A minibinder for a family 4 glycosyltransferase

The target is a glycosyltransferase family 4 protein from Alphaproteobacteria, possibly a single domain of it: MRCLFLAPLKSPDHPTPSGERTMARLFVKLLENIGYQVELASHLRSFVPDPDTADWHALREDAAAEIERLLAGATDRPAACVFTYHVYYKAPDLIGPALAARLGVPYVIAEPSRAPKRAVGRFAEGHALAEHAIDAARLLLTPTAADREMLDRLKPPGQLVADLKPFINLREWPDAPRRRVSAMGAPVRSVRPVRLVSVAMMRDGDKLASYRQLAAALEMLRVEDWTLDIVGDGPARGAVEAAFAPLGERVTFHGALTDRAALGACLSGSDIFVWPGVNEAFGVVYLEAQARGLACVAGAYGGISDTMQVGRTGLLTPTGDVPAFAEAVRGLIIDTRKRQLMGADAARFIAEERDLPVAAATLLRAFAEAGIALPETDH

The starting binder has 66 residues: MSEREADIELMGALVDWYVDYGYGNPELKELFEDIMQELEDYLGIEYEEVVDYLDDKYGVDSFDEE

In silico complex, binder last:
Amino acid sequence: MRCLFLAPLKSPDHPTPSGERTMARLFVKLLENIGYQVELASHLRSFVPDPDTADWHALREDAAAEIERLLAGATDRPAACVFTYHVYYKAPDLIGPALAARLGVPYVIAEPSRAPKRAVGRFAEGHALAEHAIDAARLLLTPTAADREMLDRLKPPGQLVADLKPFINLREWPDAPRRRVSAMGAPVRSVRPVRLVSVAMMRDGDKLASYRQLAAALEMLRVEDWTLDIVGDGPARGAVEAAFAPLGERVTFHGALTDRAALGACLSGSDIFVWPGVNEAFGVVYLEAQARGLACVAGAYGGISDTMQVGRTGLLTPTGDVPAFAEAVRGLIIDTRKRQLMGADAARFIAEERDLPVAAATLLRAFAEAGIALPETDH
Amino acid sequence: MSEREADIELMGALVDWYVDYGYGNPELKELFEDIMQELEDYLGIEYEEVVDYLDDKYGVDSFDEE
Repeated sequence: MRCLFLAPLKSPDHPTPSGERTMARLFVKLLENIGYQVELASHLRSFVPDPDTADWHALREDAAAEIERLLAGATDRPAACVFTYHVYYKAPDLIGPALAARLGVPYVIAEPSRAPKRAVGRFAEGHALAEHAIDAARLLLTPTAADREMLDRLKPPGQLVADLKPFINLREWPDAPRRRVSAMGAPVRSVRPVRLVSVAMMRDGDKLASYRQLAAALEMLRVEDWTLDIVGDGPARGAVEAAFAPLGERVTFHGALTDRAALGACLSGSDIFVWPGVNEAFGVVYLEAQARGLACVAGAYGGISDTMQVGRTGLLTPTGDVPAFAEAVRGLIIDTRKRQLMGADAARFIAEERDLPVAAATLLRAFAEAGIALPETDH
Repeated sequence: MSEREADIELMGALVDWYVDYGYGNPELKELFEDIMQELEDYLGIEYEEVVDYLDDKYGVDSFDEE
């Protein structure tokens, strides 16, 4: 049974690493895990960050040509559905709705965003194209409570909307040595600094803003005993280094760690994951840190709250509130028992609720409810 | 709070009203577009900068990092 996969924003086989590509690859693995043969139907990219330079007519004609190519190439194996990862006003799905209709199969979107404020203004055409795709889907799978609200409000008759919260594939990560929790609960004074870690690309805009908030927060914590490991690289590296320069030898820059073993070892050797997350969609990095037993501290941006159990596995602070962020970090630095319990809860949360097998069970239930053809049960 | 920030907040309240009450209604969309165009011209504030302000204020994710 085939599943025809589309990723209008960035293909899972795109050469440039990003959170978008990571999620697209996770969805391919998810569909394979439930038994589909996943086919990347098209590499056509409809990502239009600047509509003033876009030719929507040319993109729609390219999409029409891709649809005809796919229909002419269809030979022997039936498709169960057309499955698109990520649809919004800058990357509408120009292929999925018509392809699914022509094949007579369900259309499914994971991570649709209606973004109603973009219905007006310079993005209005891309927004209308994204709305057409979202309205055409039989099933929507949403990762965040924030996106869910508008999807529910404007749901066409018969459309199903299901939560599919952010997830990770733990099998792709090396086994981590589990930290020895003080299961006895006895307070033990640490003789080493608390090790903070951040993992993010270094580019202008929201990433740089997050680094600057973090640096400012840690400057408020000079009297506390901590170190910071920064994993990441990018064009803004110089600006990031400048922001952290006043903190001196406490801060170590590792560059990008593209190897999961190296990143996993860095996370496992750390105590607290700290990242403000300015305007993050949800941030797969929060799942990765929690999986390694790190409590997280973040700003309450976007869908970050969907990556954790707030108050149990991580702390959220008001957006842009650097003093509140600093105080949340300080609270975890000074309270070893709270930090260790929160980290243990984080690892358990990911393993029990946000690992790929749990996401697969959720997807199977949503597909069954939507009447989407399921792979044969293995017996 | 600057005068520009106050003007952006005023325009943002109108965007919030449209999202809550006008979205999905073609006649209200046309009216809202006309109002926002006049405010853009009068105040020198573009619609997109109002939407960006609201996204930052509410902590809405940024899809521009790709």

The site centres on the target loop from Ser113 to Phe123. Binder Val15 and Val19 lie against its Pro116–Lys117 stretch, Tyr23 reaches between the loop and neighbouring helices, and Lys29, Phe32, Glu33 and Tyr47 surround target Val120. On the binder's third helix, Glu48, Asp52 and Asp55 pair with target Arg118, and Asp55 also with Lys117. The acidic tail runs on toward target Tyr88, Lys90 and Asn279. All structures here are models, and every effect on binding comes from a calculated interface score rather than a measurement.

The first design changes aspartate 64 to glutamate and glutamate 65 to glutamine, and predicted affinity stays about the same. Residue 64 trades its salt bridge with target Lys90 for one with Lys10 and packs against Leu9, while residue 65 only grazes the target before and after. One charge pair may simply substitute for another, and the starting binder remains the current lead.

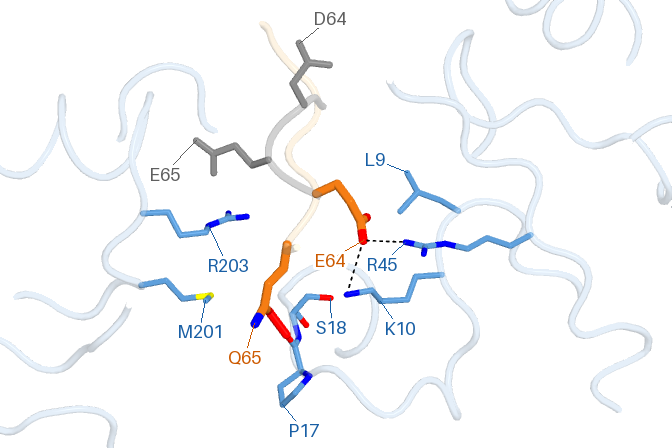
Mutations Asp64Glu and Glu65Gln near target Leu9, Lys10 and Arg203, with the old binder overlaid on the new pose, old side chains gray, new ones orange and target residues blue. Only one of the repeated predictions is pictured each time, with dashes for its possible hydrogen bonds; the text counts only contacts that most of the models share.

Valine 19 to leucine with valine 51 to threonine is predicted to be harmful. The valines sat against target Pro116, Lys117 and Arg118, but the mutant cannot be placed reliably, so there are no new contacts to compare. Extra bulk at 19 or a polar group at 51 could be responsible.

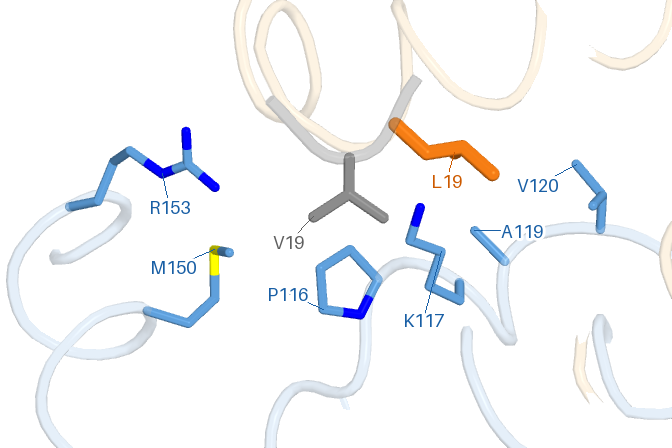
Mutation Val19Leu with target Pro116, Lys117 and Arg153.

With tyrosine 23 to phenylalanine, predicted affinity increases. Removing the hydroxyl gives up hydrogen bonds to target His127 and Glu131, yet the ring keeps its packing against Pro116, Ala119, His127, Met150 and Leu154 and now reaches Arg114. A partly buried hydroxyl must repay the cost of leaving water, and this largely nonpolar pocket seems to prefer a plain ring. This design becomes the current lead.

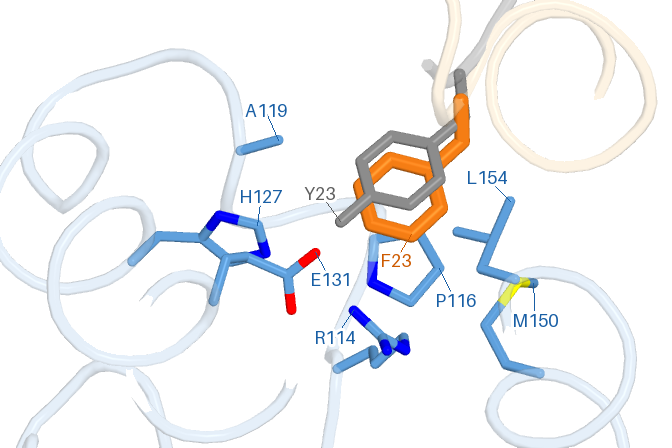
Mutation Tyr23Phe among target Arg114, Pro116, His127, Glu131, Met150 and Leu154.

The next design combines serine 2 to threonine, phenylalanine 23 to tyrosine and leucine 43 to phenylalanine, and is inferior by the score. Tyr23 recovers its hydrogen bonds but loses contact with target Arg114 and Met150. Positions 2 and 43 make no lasting contact with the target in either form. They may still contribute, but the previous design points to the returning hydroxyl.

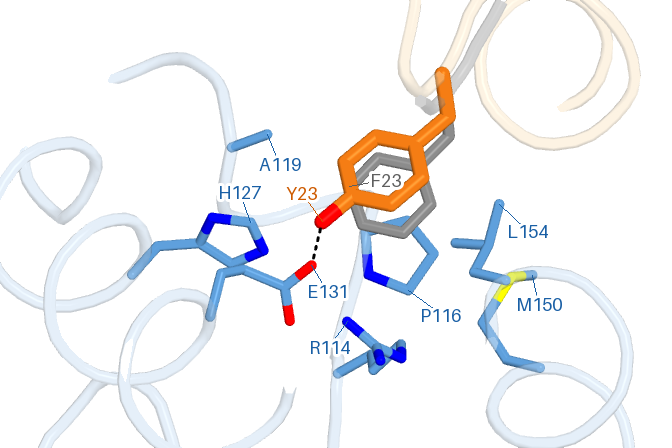
Mutation Phe23Tyr with target Arg114, His127, Glu131 and Met150.

Glutamate 65 to aspartate, on its own, is predicted to be harmless, though it gains nothing and is not kept. In the current lead, Glu65 forms a salt bridge with target Lys10 and a hydrogen bond with Ser18. The shorter acid preserves both, while leaving Leu9 and bringing its charge near that of target Glu20.

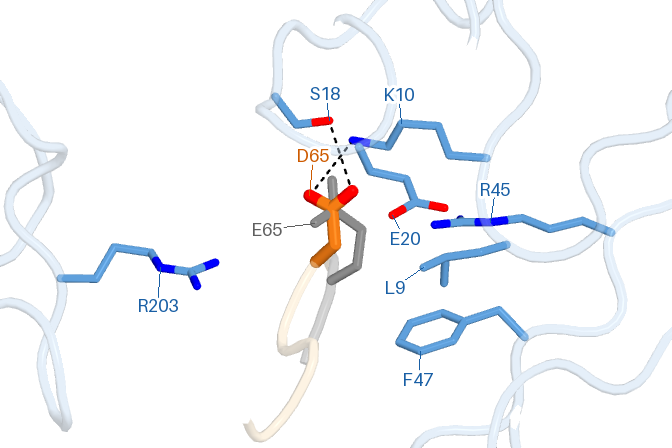
Mutation Glu65Asp near target Leu9, Lys10, Ser18 and Glu20.

When aspartate 56 to glutamine, glycine 59 to leucine and aspartate 64 to glutamine are made together, predicted affinity decreases. Gln56 escapes a like-charge encounter with target Asp206 but drops the hydrogen bond to Asn279. Leu59 packs on target Tyr301 in place of the glycine's backbone bond to Gly302, and neutral Gln64 gives up the Lys90 salt bridge. New salt bridges from binder Asp61 and Glu66 apparently do not compensate, and no single mutation can be blamed.

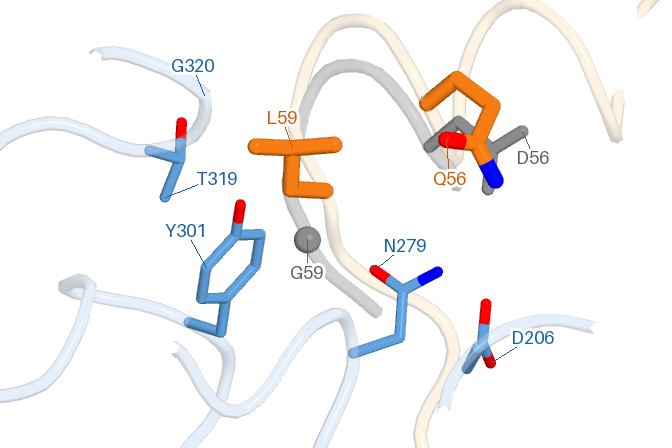
Mutations Gly59Leu and Asp56Gln near target Asp206, Asn279 and Tyr301.

Lysine 29 to tyrosine gives a design that is inferior by the score. Both side chains hydrogen-bond to the backbone of target Ala119 and pack on Val120, and the tyrosine adds packing on Ala119. The contacts do not explain the decline.

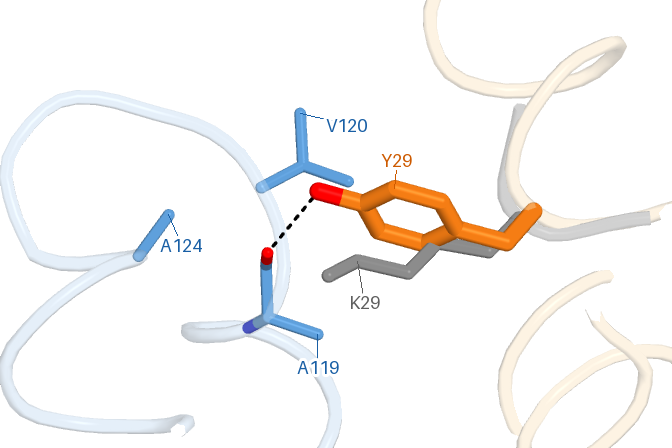
Mutation Lys29Tyr beside target Ala119 and Val120.

Pairing glutamate 33 to valine with leucine 54 to tryptophan is predicted to be harmful. Val33 still touches target Val120, but Trp54 loses the leucine's contact with Lys117. Binder Lys29 also slips off Val120, and the tail rearranges. The large indole may fit poorly, although valine's weak helix preference could matter too.

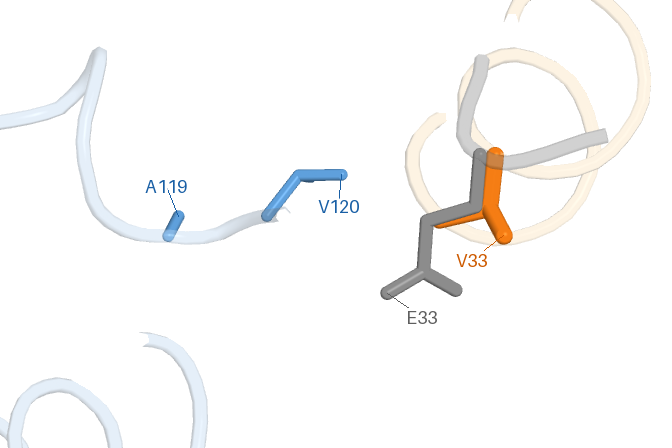
Mutation Glu33Val beside target Ala119 and Val120.

After phenylalanine 63 to glutamine, the score is essentially unchanged. The ring packed on target His86, Tyr88 and Ala281; glutamine retains the packing and backbone bond with Tyr88 and adds a hydrogen bond to Ser113. An aromatic residue therefore seems dispensable here, but the current lead keeps Phe63.

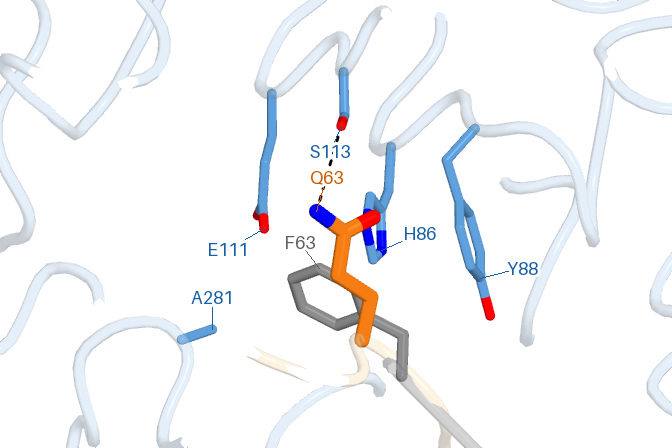
Mutation Phe63Gln among target His86, Tyr88, Ser113 and Ala281.

Glutamate 48 to aspartate is predicted to be helpful and joins the current lead. Either acid forms a salt bridge with target Arg118, bonds to the Arg122 backbone and packs on Arg122 and Phe123. Farther away, binder Asp64 switches from target Lys90 to Arg203, and the tail loses backbone bonds to Tyr88 and Lys90. The contacts offer no clear cause, though a shorter side chain may sacrifice less freedom to make the same interactions.

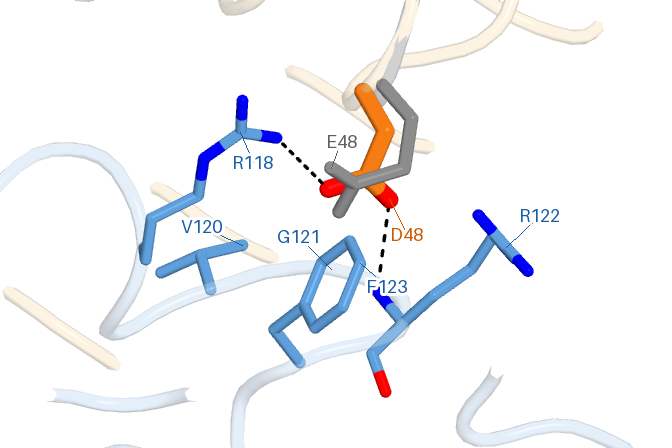
Mutation Glu48Asp against target Arg118, Arg122 and Phe123.

A design carrying aspartate 20 to lysine, valine 60 to proline and glutamate 65 to aspartate is superior by the score, and all three are carried forward. The pose shifts. Binder residue 20 keeps its backbone bond to target Arg153, and Pro60 packs on Asn279, which the valine only brushed. Residue 65 leaves its latest position by target Tyr88 and Lys90 to bond with the backbone of Gly19 and Glu20, while binder Asp61 settles against target Ala115 and Lys117. Proline may steady the tail, but the credit cannot be divided; Asp65 alone made no difference in an earlier background.

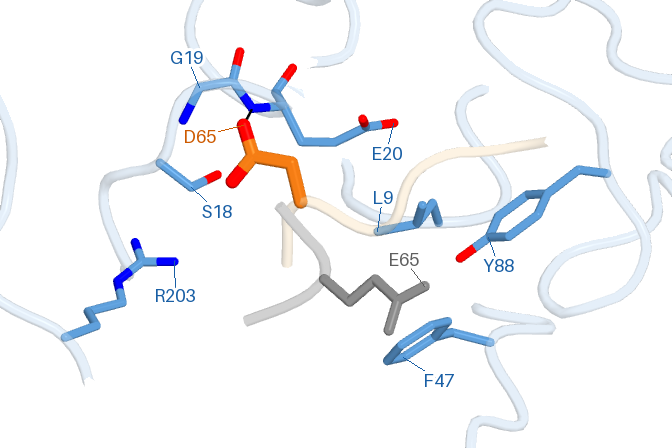
Mutation Glu65Asp with target Ser18, Gly19, Glu20 and Tyr88.

With valine 19 to aspartate, phenylalanine 23 to proline and glutamate 33 to leucine, predicted affinity decreases sharply. Pro23 touches only target Pro116 and Leu154, abandoning Arg114, Ala119, His127 and Met150. Asp19 puts a charge against Pro116 and loses the backbone bond to Arg153. Leu33 stays on Val120, but binder Lys29 lets go of both Ala119 and Val120. The emptied pocket is a plausible main cause, though it is not tested alone.

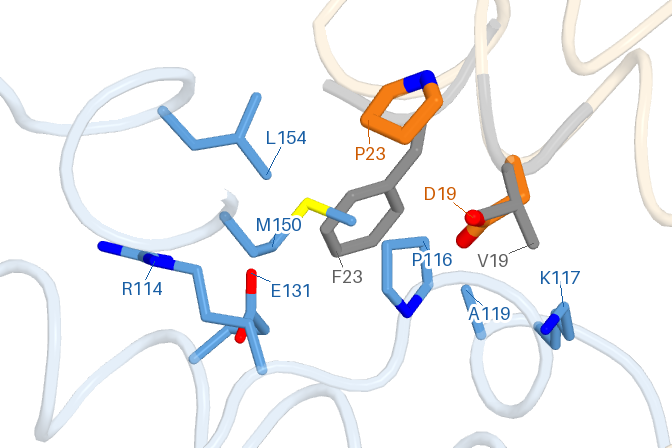
Mutations Phe23Pro and Val19Asp near target Arg114, Pro116, Lys117, Met150 and Leu154.

Glutamate 33 to glutamine together with glutamate 66 to asparagine is predicted to be helpful, and both are kept. Gln33 maintains the packing on target Val120, while residue 66 moves from Lys10 and Phe47 to lie against Lys207. Binder Asp65 now engages target Lys10 and Ser18, and Lys29 adds packing on Ala119. The gain could come from removing charge beside a nonpolar residue, from the repositioned tail, or from both.

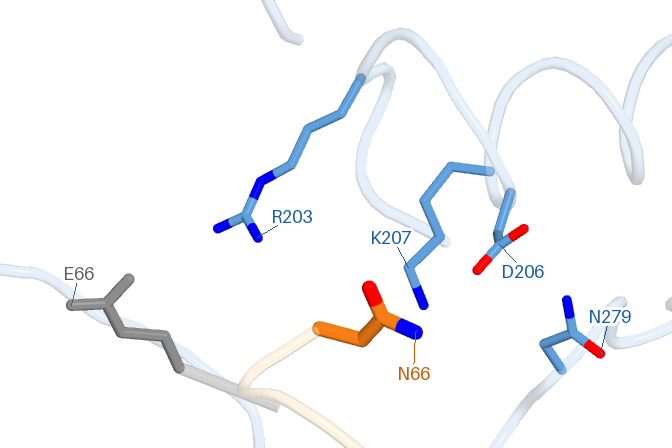
Mutation Glu66Asn near target Arg203, Asp206 and Lys207, with the old binder overlaid on the new pose.

That design is the best overall, far superior to the start by the score, and its interface is modelled with confidence. It carries Lys20, Phe23, Gln33, Asp48, Pro60, Asp65 and Asn66: MSEREADIELMGALVDWYVKYGFGNPELKELFQDIMQELEDYLGIEYDEVVDYLDDKYGPDSFDDN

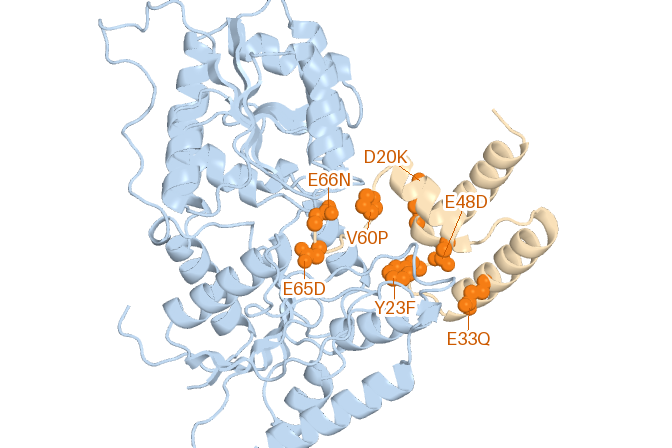
The final complex, with the target pale blue, the binder pale orange and side chains that differ from the start as orange spheres.

The predictions favor a binder that encloses the target's Pro116–Val120 loop with nonpolar packing and meets its basic residues with acids. The clearest preferences, each from a single mutation, are phenylalanine over tyrosine at binder position 23, facing target His127, Met150 and Leu154; aspartate over glutamate at 48, beside Arg118; and lysine over tyrosine at 29, by Ala119. Binder Phe32 and Tyr47 against target Val120, and Asp52 and Asp55 against Arg118, persist in the final model but are never varied.

Combined mutations suggest, less firmly, keeping compact aliphatic residues at 19, 51 and 54, with glutamine at 33 and proline at 60. The tail changes partners readily and tolerates glutamine at 63 or either acid at 65, so its individual contacts deserve less trust. The predictions argue against a hydroxyl or a missing ring at 23, more tentatively against charge or bulk at 19 and tryptophan at 54, and against assuming that an extra hydrogen bond or a larger side chain improves the interface.